Substitutions in a nanobody against an Hpt domain-containing protein

The target is an Hpt domain-containing protein from Desulfobacterales.

Target sequence: MPMNLSNMAEKLGLDVKECEEILNLFIDTTVSDLDTLGRGIQDEDASLVVQSSHSIKGASANLGFQEISSAARGIEMKARQGILAGAREAADVIRHQLESLKEVRNP

Starting nanobody, numbered sequentially along the chain: QVQLQESGGGLVQAGGSLRLSCVASGRSISTDIMVWFRQAPGKERKFVAAILNGGTNYAESVKGRFTISRDNAKNTVHLQMNSLKPEDTAVYYCHSIRAGGSDHYWGKGTQVTVSS

A model of the two together, with the target as the first chain:
Amino acid sequence: MPMNLSNMAEKLGLDVKECEEILNLFIDTTVSDLDTLGRGIQDEDASLVVQSSHSIKGASANLGFQEISSAARGIEMKARQGILAGAREAADVIRHQLESLKEVRNP
Amino acid sequence: QVQLQESGGGLVQAGGSLRLSCVASGRSISTDIMVWFRQAPGKERKFVAAILNGGTNYAESVKGRFTISRDNAKNTVHLQMNSLKPEDTAVYYCHSIRAGGSDHYWGKGTQVTVSS
């Protein structure tokens, strides 16, 4: 995972300011998807967990955030089988990774 | 493999509106991060708006006046530009980000000219 904004910008072919805008959008969107995922877990709604984890997986993969993408993929695969066990713990991992990304914006 | 074509630019008076379209061919852009940039002659490229899944973000200078949207059925991204100002004069580019940044593509651009 790129650990600073300059490395991320280089990989995306953007300048640092442009990259920051994309990162802000990703963080905000992923927080929203995690909230939706949490509601899915609470309501035992596997379809909602599939949809929200799929969104996180796709967005994070597009930006090269492999750890987030792998965690989201794991949640999605189990939820497609109707299995939500472990989903909250995996979502917590994603949320912790987002905190690291927020620090990339403001070291 | 993806090809992006912008359209909808032109000459418009200040206060007017334009709707830009970016049509993709070659593959689906439904999971891409799609961005509009603009560049005036002799100036640095500037971020305008981005769409990612159901989320959007805008440059402060266009917020409230521009709206980005996506039509996945038509493989198209739009930029609705209202209350145009001469400062909005630029070539507008559609940009696609995917696959960890290795599949990022640019359109050829469409000229927007806002006269006072």

All structures and binding effects described here come from computation rather than measurement.

1. The first mutant is N57R/A99D. In the nanobody's CDR2, Asn57 hydrogen-bonds to target Glu21 and lies against Leu25, while the backbone of CDR3 Ala99 bonds to target Asn62. Predicted affinity is higher, and the mutant becomes the reference. Arg57 extends along target Glu21, Asn24 and Leu25 and forms a salt bridge with Glu21, whereas Asp99 makes little contact. The charge pairing is the likelier cause, although neither substitution is tested alone.

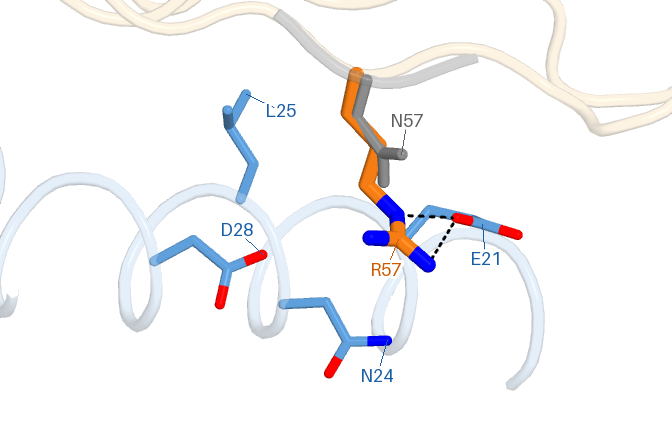
N57R beside target Glu21, Asn24, Leu25 and Asp28, with the old side chain gray, the new one orange and target residues blue. In every panel, a dashed line is a polar contact in that particular model; a bond that most other predictions lack is treated as absent in the text.

2. D32E/L52Y alters CDR1 Asp32, which grazes target Asn62, and CDR2 Leu52, which rests on target Leu25, Phe26, Thr29 and Ala59. The modelled interaction gets much weaker. Glu32 stays peripheral, while Tyr52 hydrogen-bonds to target Ser55 but loses Phe26. Nanobody Thr31 and Asn53 also lose their hydrogen bonds, so the new polar contact may be poor compensation.

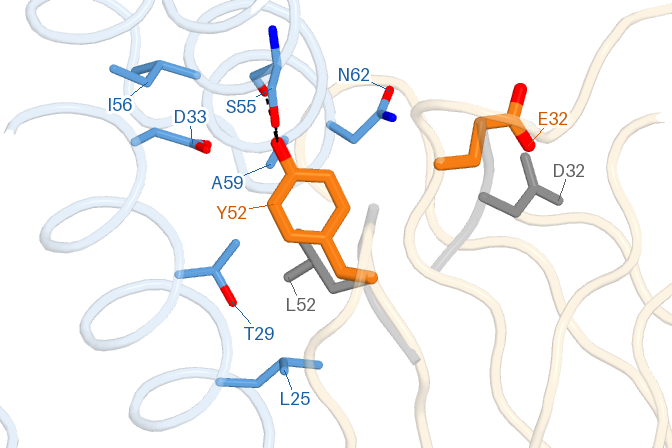
L52Y and D32E with target Leu25, Thr29, Ser55, Ala59 and Asn62.

3. H104Q replaces a CDR3 histidine lying against target Leu12. It outperforms the reference in silico and is carried forward. Gln104 keeps that contact and adds a hydrogen bond to the Leu12 backbone, which its flexible amide is probably better placed to reach. Nanobody Arg57 also gains a salt bridge with target Asp28.

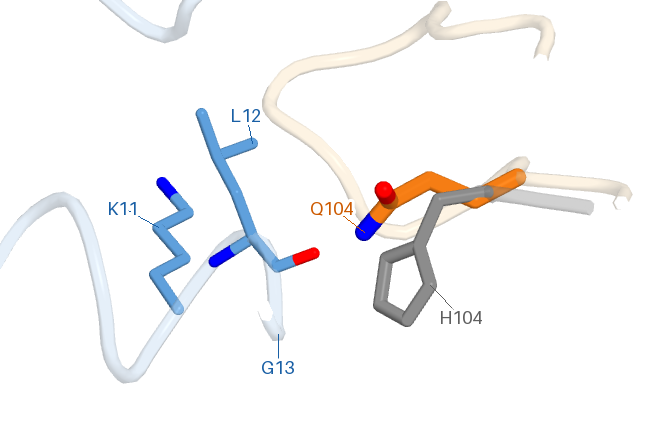
H104Q with target Lys11, Leu12 and Gly13.

4. G55V/G101L gives side chains to CDR2 Gly55, near target Leu25 and Thr29, and CDR3 Gly101, near target Lys11, Leu12 and Asn62. By the model, this mutant is far less likely to bind. Val55 meets target Leu25 and Thr29, and Leu101 meets Lys11, but nanobody Asn53 and Gln104 lose their hydrogen bonds to the target backbone. The added side chains may shift the loops.

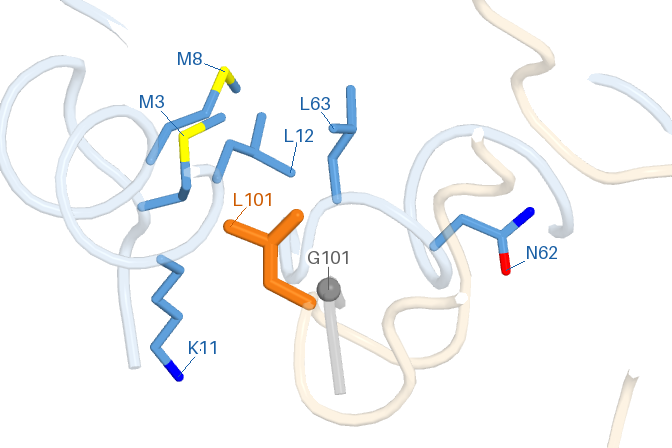
G101L with target Lys11, Leu12, Asn62 and Leu63.

5. T31S/G55Y changes CDR1 Thr31, whose backbone bonds to target Asn62, and again the lightly engaged Gly55. Predicted affinity is essentially unchanged. Ser31 preserves the backbone bond, and Tyr55 reaches target Thr29 and hydrogen-bonds to Ser32 and Asp33. Position 55 thus appears to have room for a large residue, though the added contacts bring no net benefit.

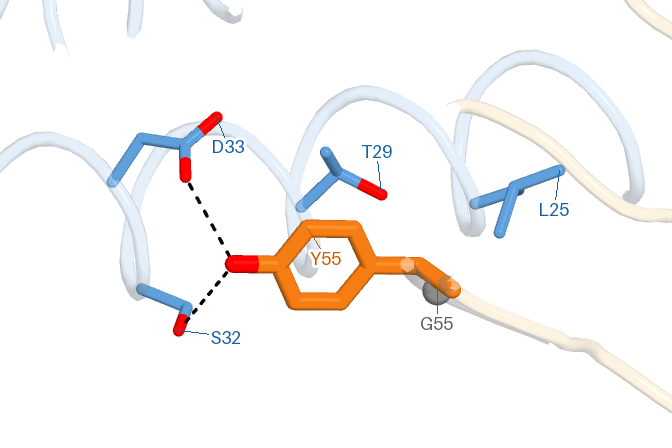
G55Y with target Leu25, Thr29, Ser32 and Asp33.

6. L52A shortens the CDR2 leucine that covers target Leu25, Phe26 and Ala59. The substitution is expected to hurt. Of those partners Ala52 retains only Leu25, and nanobody Asn53 loses its bond to target Ser55. A methyl group is probably too small to fill this hydrophobic patch.

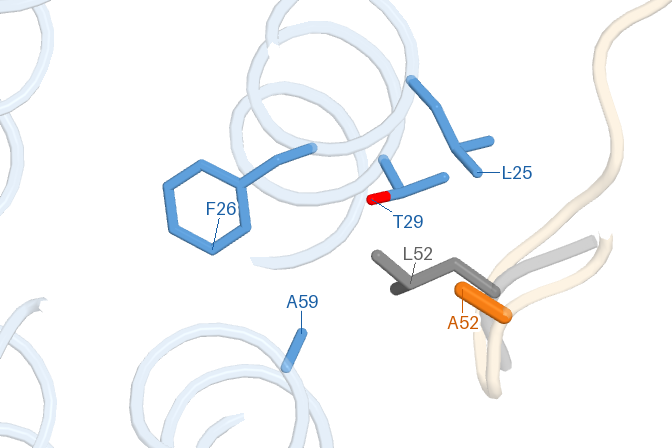
L52A with target Leu25, Phe26, Thr29 and Ala59.

7. I33T/L52M pairs another substitution at Leu52 with one at CDR1 Ile33, which contacts target Asn62 and Leu63. The modelled interaction gets stronger, making this the new reference. Thr33 largely withdraws, while Met52 keeps leucine's partners and extends to target Leu63. Nanobody Arg57 trades its salt bridge with target Asp28 for a bond to the Glu21 backbone. Flexible methionine may fill space vacated by isoleucine, so the substitutions could be cooperating.

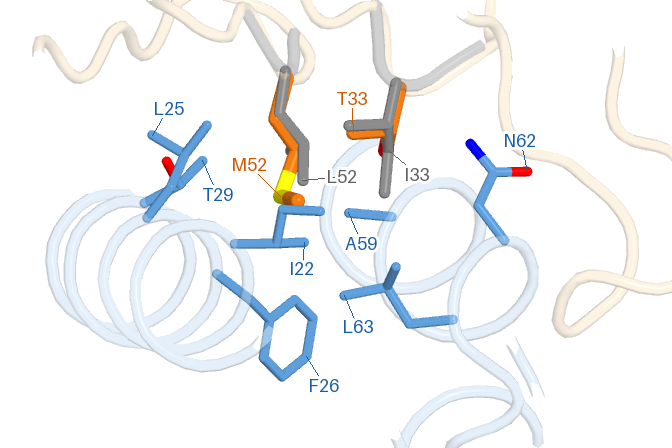
L52M and I33T with target Leu25, Phe26, Ala59, Asn62 and Leu63.

8. In CDR3, I97V/G101P changes Ile97, loosely adjacent to target Leu12, Ile22 and their neighbours, and Gly101, now bonded backbone to backbone with target Asn62. The mutant performs about as well as the reference in silico. Val97 settles against target Leu12 and Ile22, while Pro101, which has no amide hydrogen, makes no lasting contact. Nanobody Arg98 and Asp99 form bonds to target Asn62 instead, perhaps offsetting the loss.

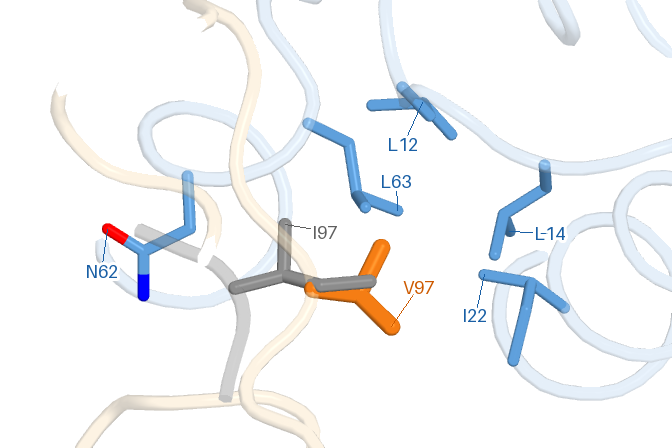
I97V with target Leu12, Leu14, Ile22, Asn62 and Leu63.

9. T56Y enlarges a CDR2 residue that only brushes target Leu25. It is expected neither to help nor to hurt. Tyr56 remains just as marginal, suggesting that this side chain contributes little to the interface.

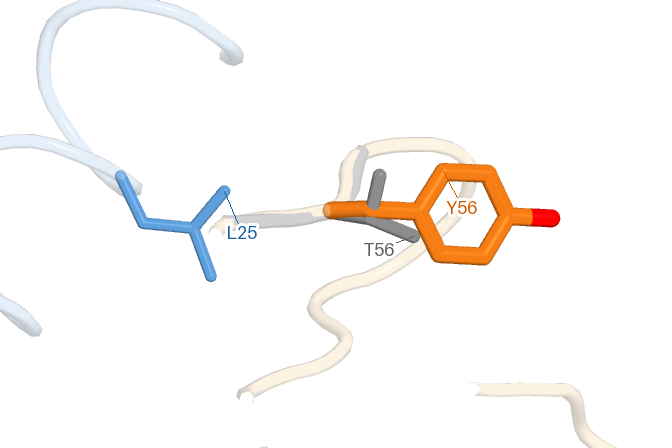
T56Y with target Leu25.

10. A50R/I51V alters adjacent CDR2 residues, each in slight contact with target Leu25. Predicted affinity is much lower. The model cannot place this mutant reliably, so its contacts offer no explanation. A long, charged arginine may not fit where alanine sat, but Val51 cannot be excluded as a cause.

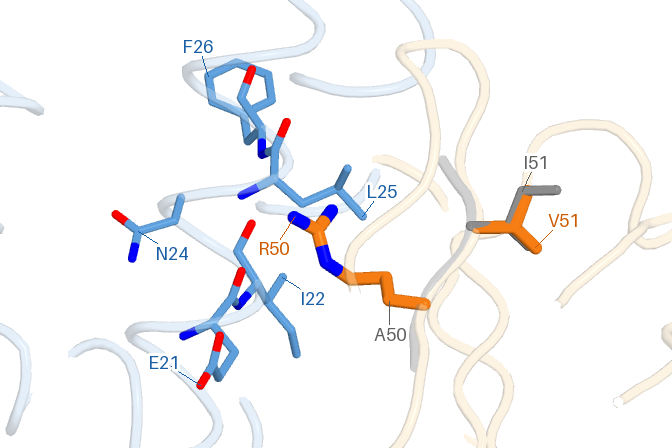
A50R and I51V laid onto the earlier design's pose, with target Glu21, Ile22, Leu25 and Phe26.

11. M52L/R57N restores the starting residues at Met52, on the target's hydrophobic patch, and Arg57, paired with target Glu21. The mutant underperforms by a wide margin in silico. Leu52 does not reach target Leu63, and Asn57 hydrogen-bonds to Glu21 but cannot form a salt bridge. Both losses plausibly matter, especially with nanobody Ile33 no longer present to cover Leu63.

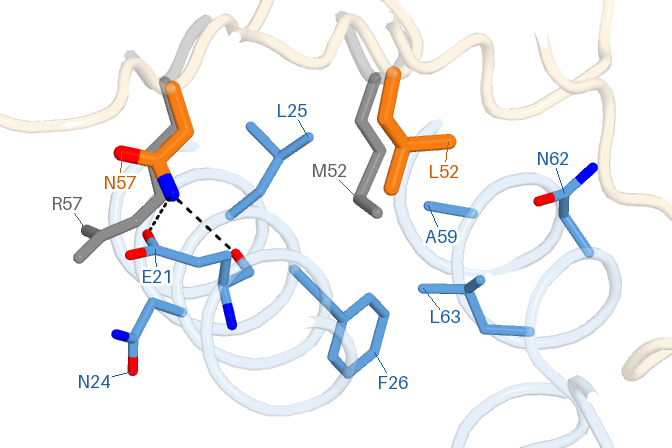
M52L and R57N with target Glu21, Leu25, Phe26, Ala59 and Leu63.

12. T33W/N53Y places aromatic residues at CDR1 Thr33, which skims target Asn62, and CDR2 Asn53, which hydrogen-bonds to the backbone of target Ser55. The pair is expected to hurt considerably. Trp33 spreads over target Ile22, Leu25, Phe26 and Leu63, while nanobody Met52 loses Phe26. Tyr53 leaves target Ser55 for His54. Tryptophan may be competing with methionine for the same surface.

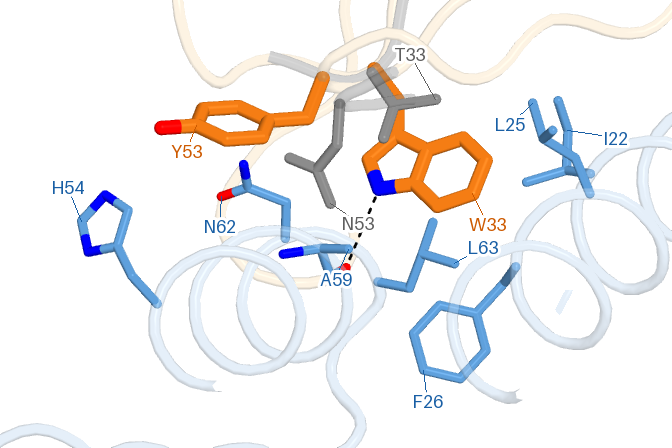
T33W and N53Y with target Ile22, Leu25, Phe26, His54 and Leu63.

13. N53D/R98F changes that same asparagine along with CDR3 Arg98, which lies against target Asn62. The modelled interaction holds roughly steady. Asp53 stays beside target Ser55 without the hydrogen bond, and Phe98 hardly engages. Nanobody Thr33 gains a bond to target Asn62, so the Ser55 bond appears to be replaceable.

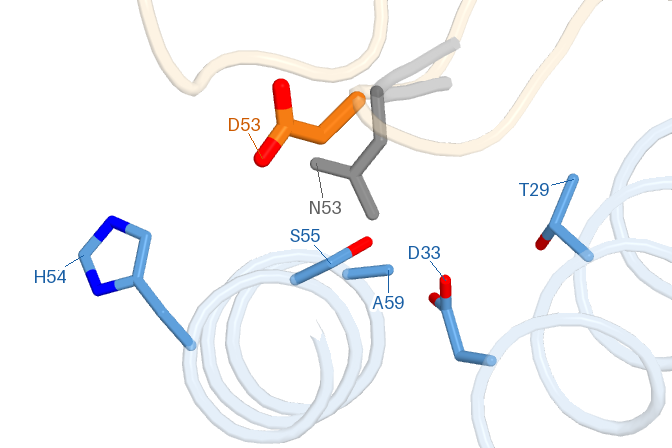
N53D with target His54, Ser55 and Ala59.

14. G100D replaces a CDR3 glycine whose backbone bonds to those of target Ala61 and Asn62. Binding is about as likely as before, by the model. Asp100 has no persistent partner, but the backbone of nanobody Asp99 now bonds to target Asn62. The loop seems able to compensate by rearranging.

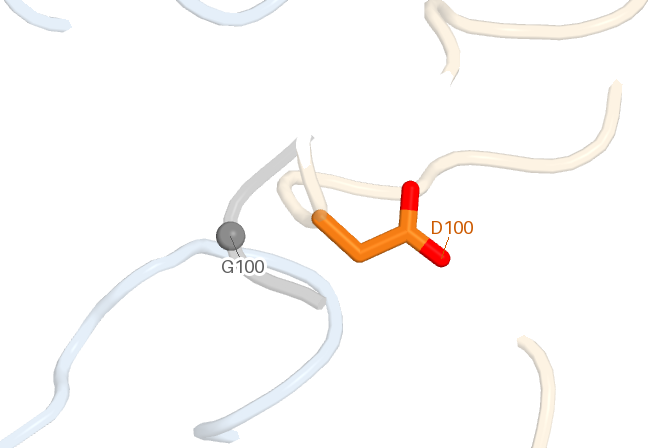
G100D, with the old binder laid onto the new pose and no target residue close enough to draw.

15. M52W/R57N again replaces Met52, which spans target Leu25, Phe26, Ala59 and Leu63, and the salt-bridging Arg57. Predicted affinity is lower. Trp52 retains methionine's partners, but Asn57 leaves target Glu21 to bond with Thr29, and nanobody Asn53 loses target Ser55. Removing arginine is a plausible cause, although tryptophan's bulk may contribute.

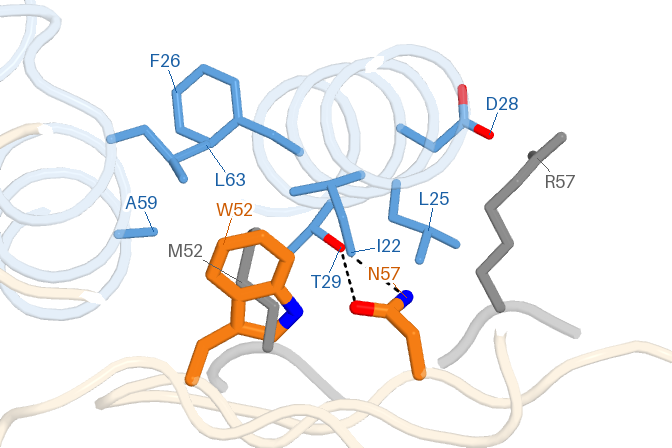
M52W and R57N with target Leu25, Phe26, Thr29, Ala59 and Leu63.

16. D99Y/G100W alters CDR3 Asp99, which is loosely associated with target Ala61 and Asn62, and Gly100, which bonds to their backbones. In silico, the mutant is on a par with the reference. Tyr99 contacts target Lys11, Leu12, Leu63 and Gly64 and makes a backbone bond with Asn62, while the Trp100 backbone bonds to Lys11. Nanobody Thr31 and Arg57 lose hydrogen bonds, which may cancel these gains.

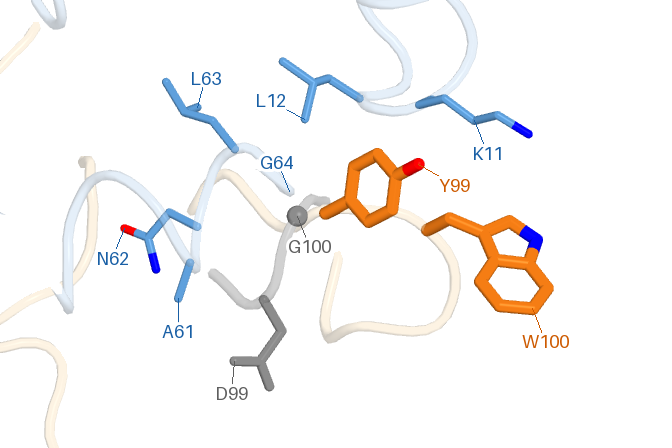
D99Y and G100W with target Lys11, Leu12, Asn62, Leu63 and Gly64, the old binder laid onto the new pose.

The best design overall is mutant 7, carrying I33T/L52M/N57R/A99D/H104Q. Its interface is modelled with confidence, and its predicted affinity is far higher than that of the starting nanobody.

Final sequence: QVQLQESGGGLVQAGGSLRLSCVASGRSISTDTMVWFRQAPGKERKFVAAIMNGGTRYAESVKGRFTISRDNAKNTVHLQMNSLKPEDTAVYYCHSIRDGGSDQYWGKGTQVTVSS

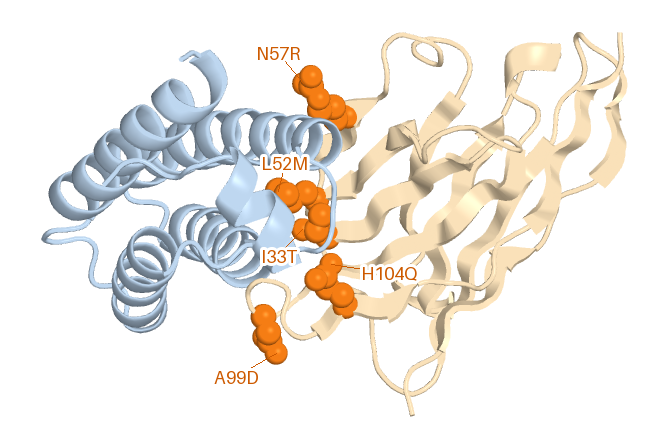
The final complex, with the target pale blue, the nanobody pale orange and side chains that differ from the start as orange spheres.

The predictions favor a nanobody with a long, flexible hydrophobic residue at position 52, covering target Leu25, Phe26, Ala59 and Leu63, beside a small residue at 33. They also favor arginine at 57, opposite target Glu21, and glutamine at 104, bonding to the backbone of target Leu12. Target Asn62 is held mainly through CDR1 and CDR3 backbone bonds, and positions 98 to 100 accept varied side chains. The unvaried framework supplies the rest: Phe37, Phe47 and Trp106 lie against target Leu14, Glu18 and Glu21, and Arg45 pairs with Glu18.

The predictions argue against shrinking position 52 to alanine. With less certainty, because these substitutions come in pairs, they also disfavor asparagine at 57, aromatic residues at 52, and the combinations T33W/N53Y, A50R/I51V and G55V/G101L. Extra contacts at the margins bring no predicted gain on their own account, particularly when existing bonds are lost.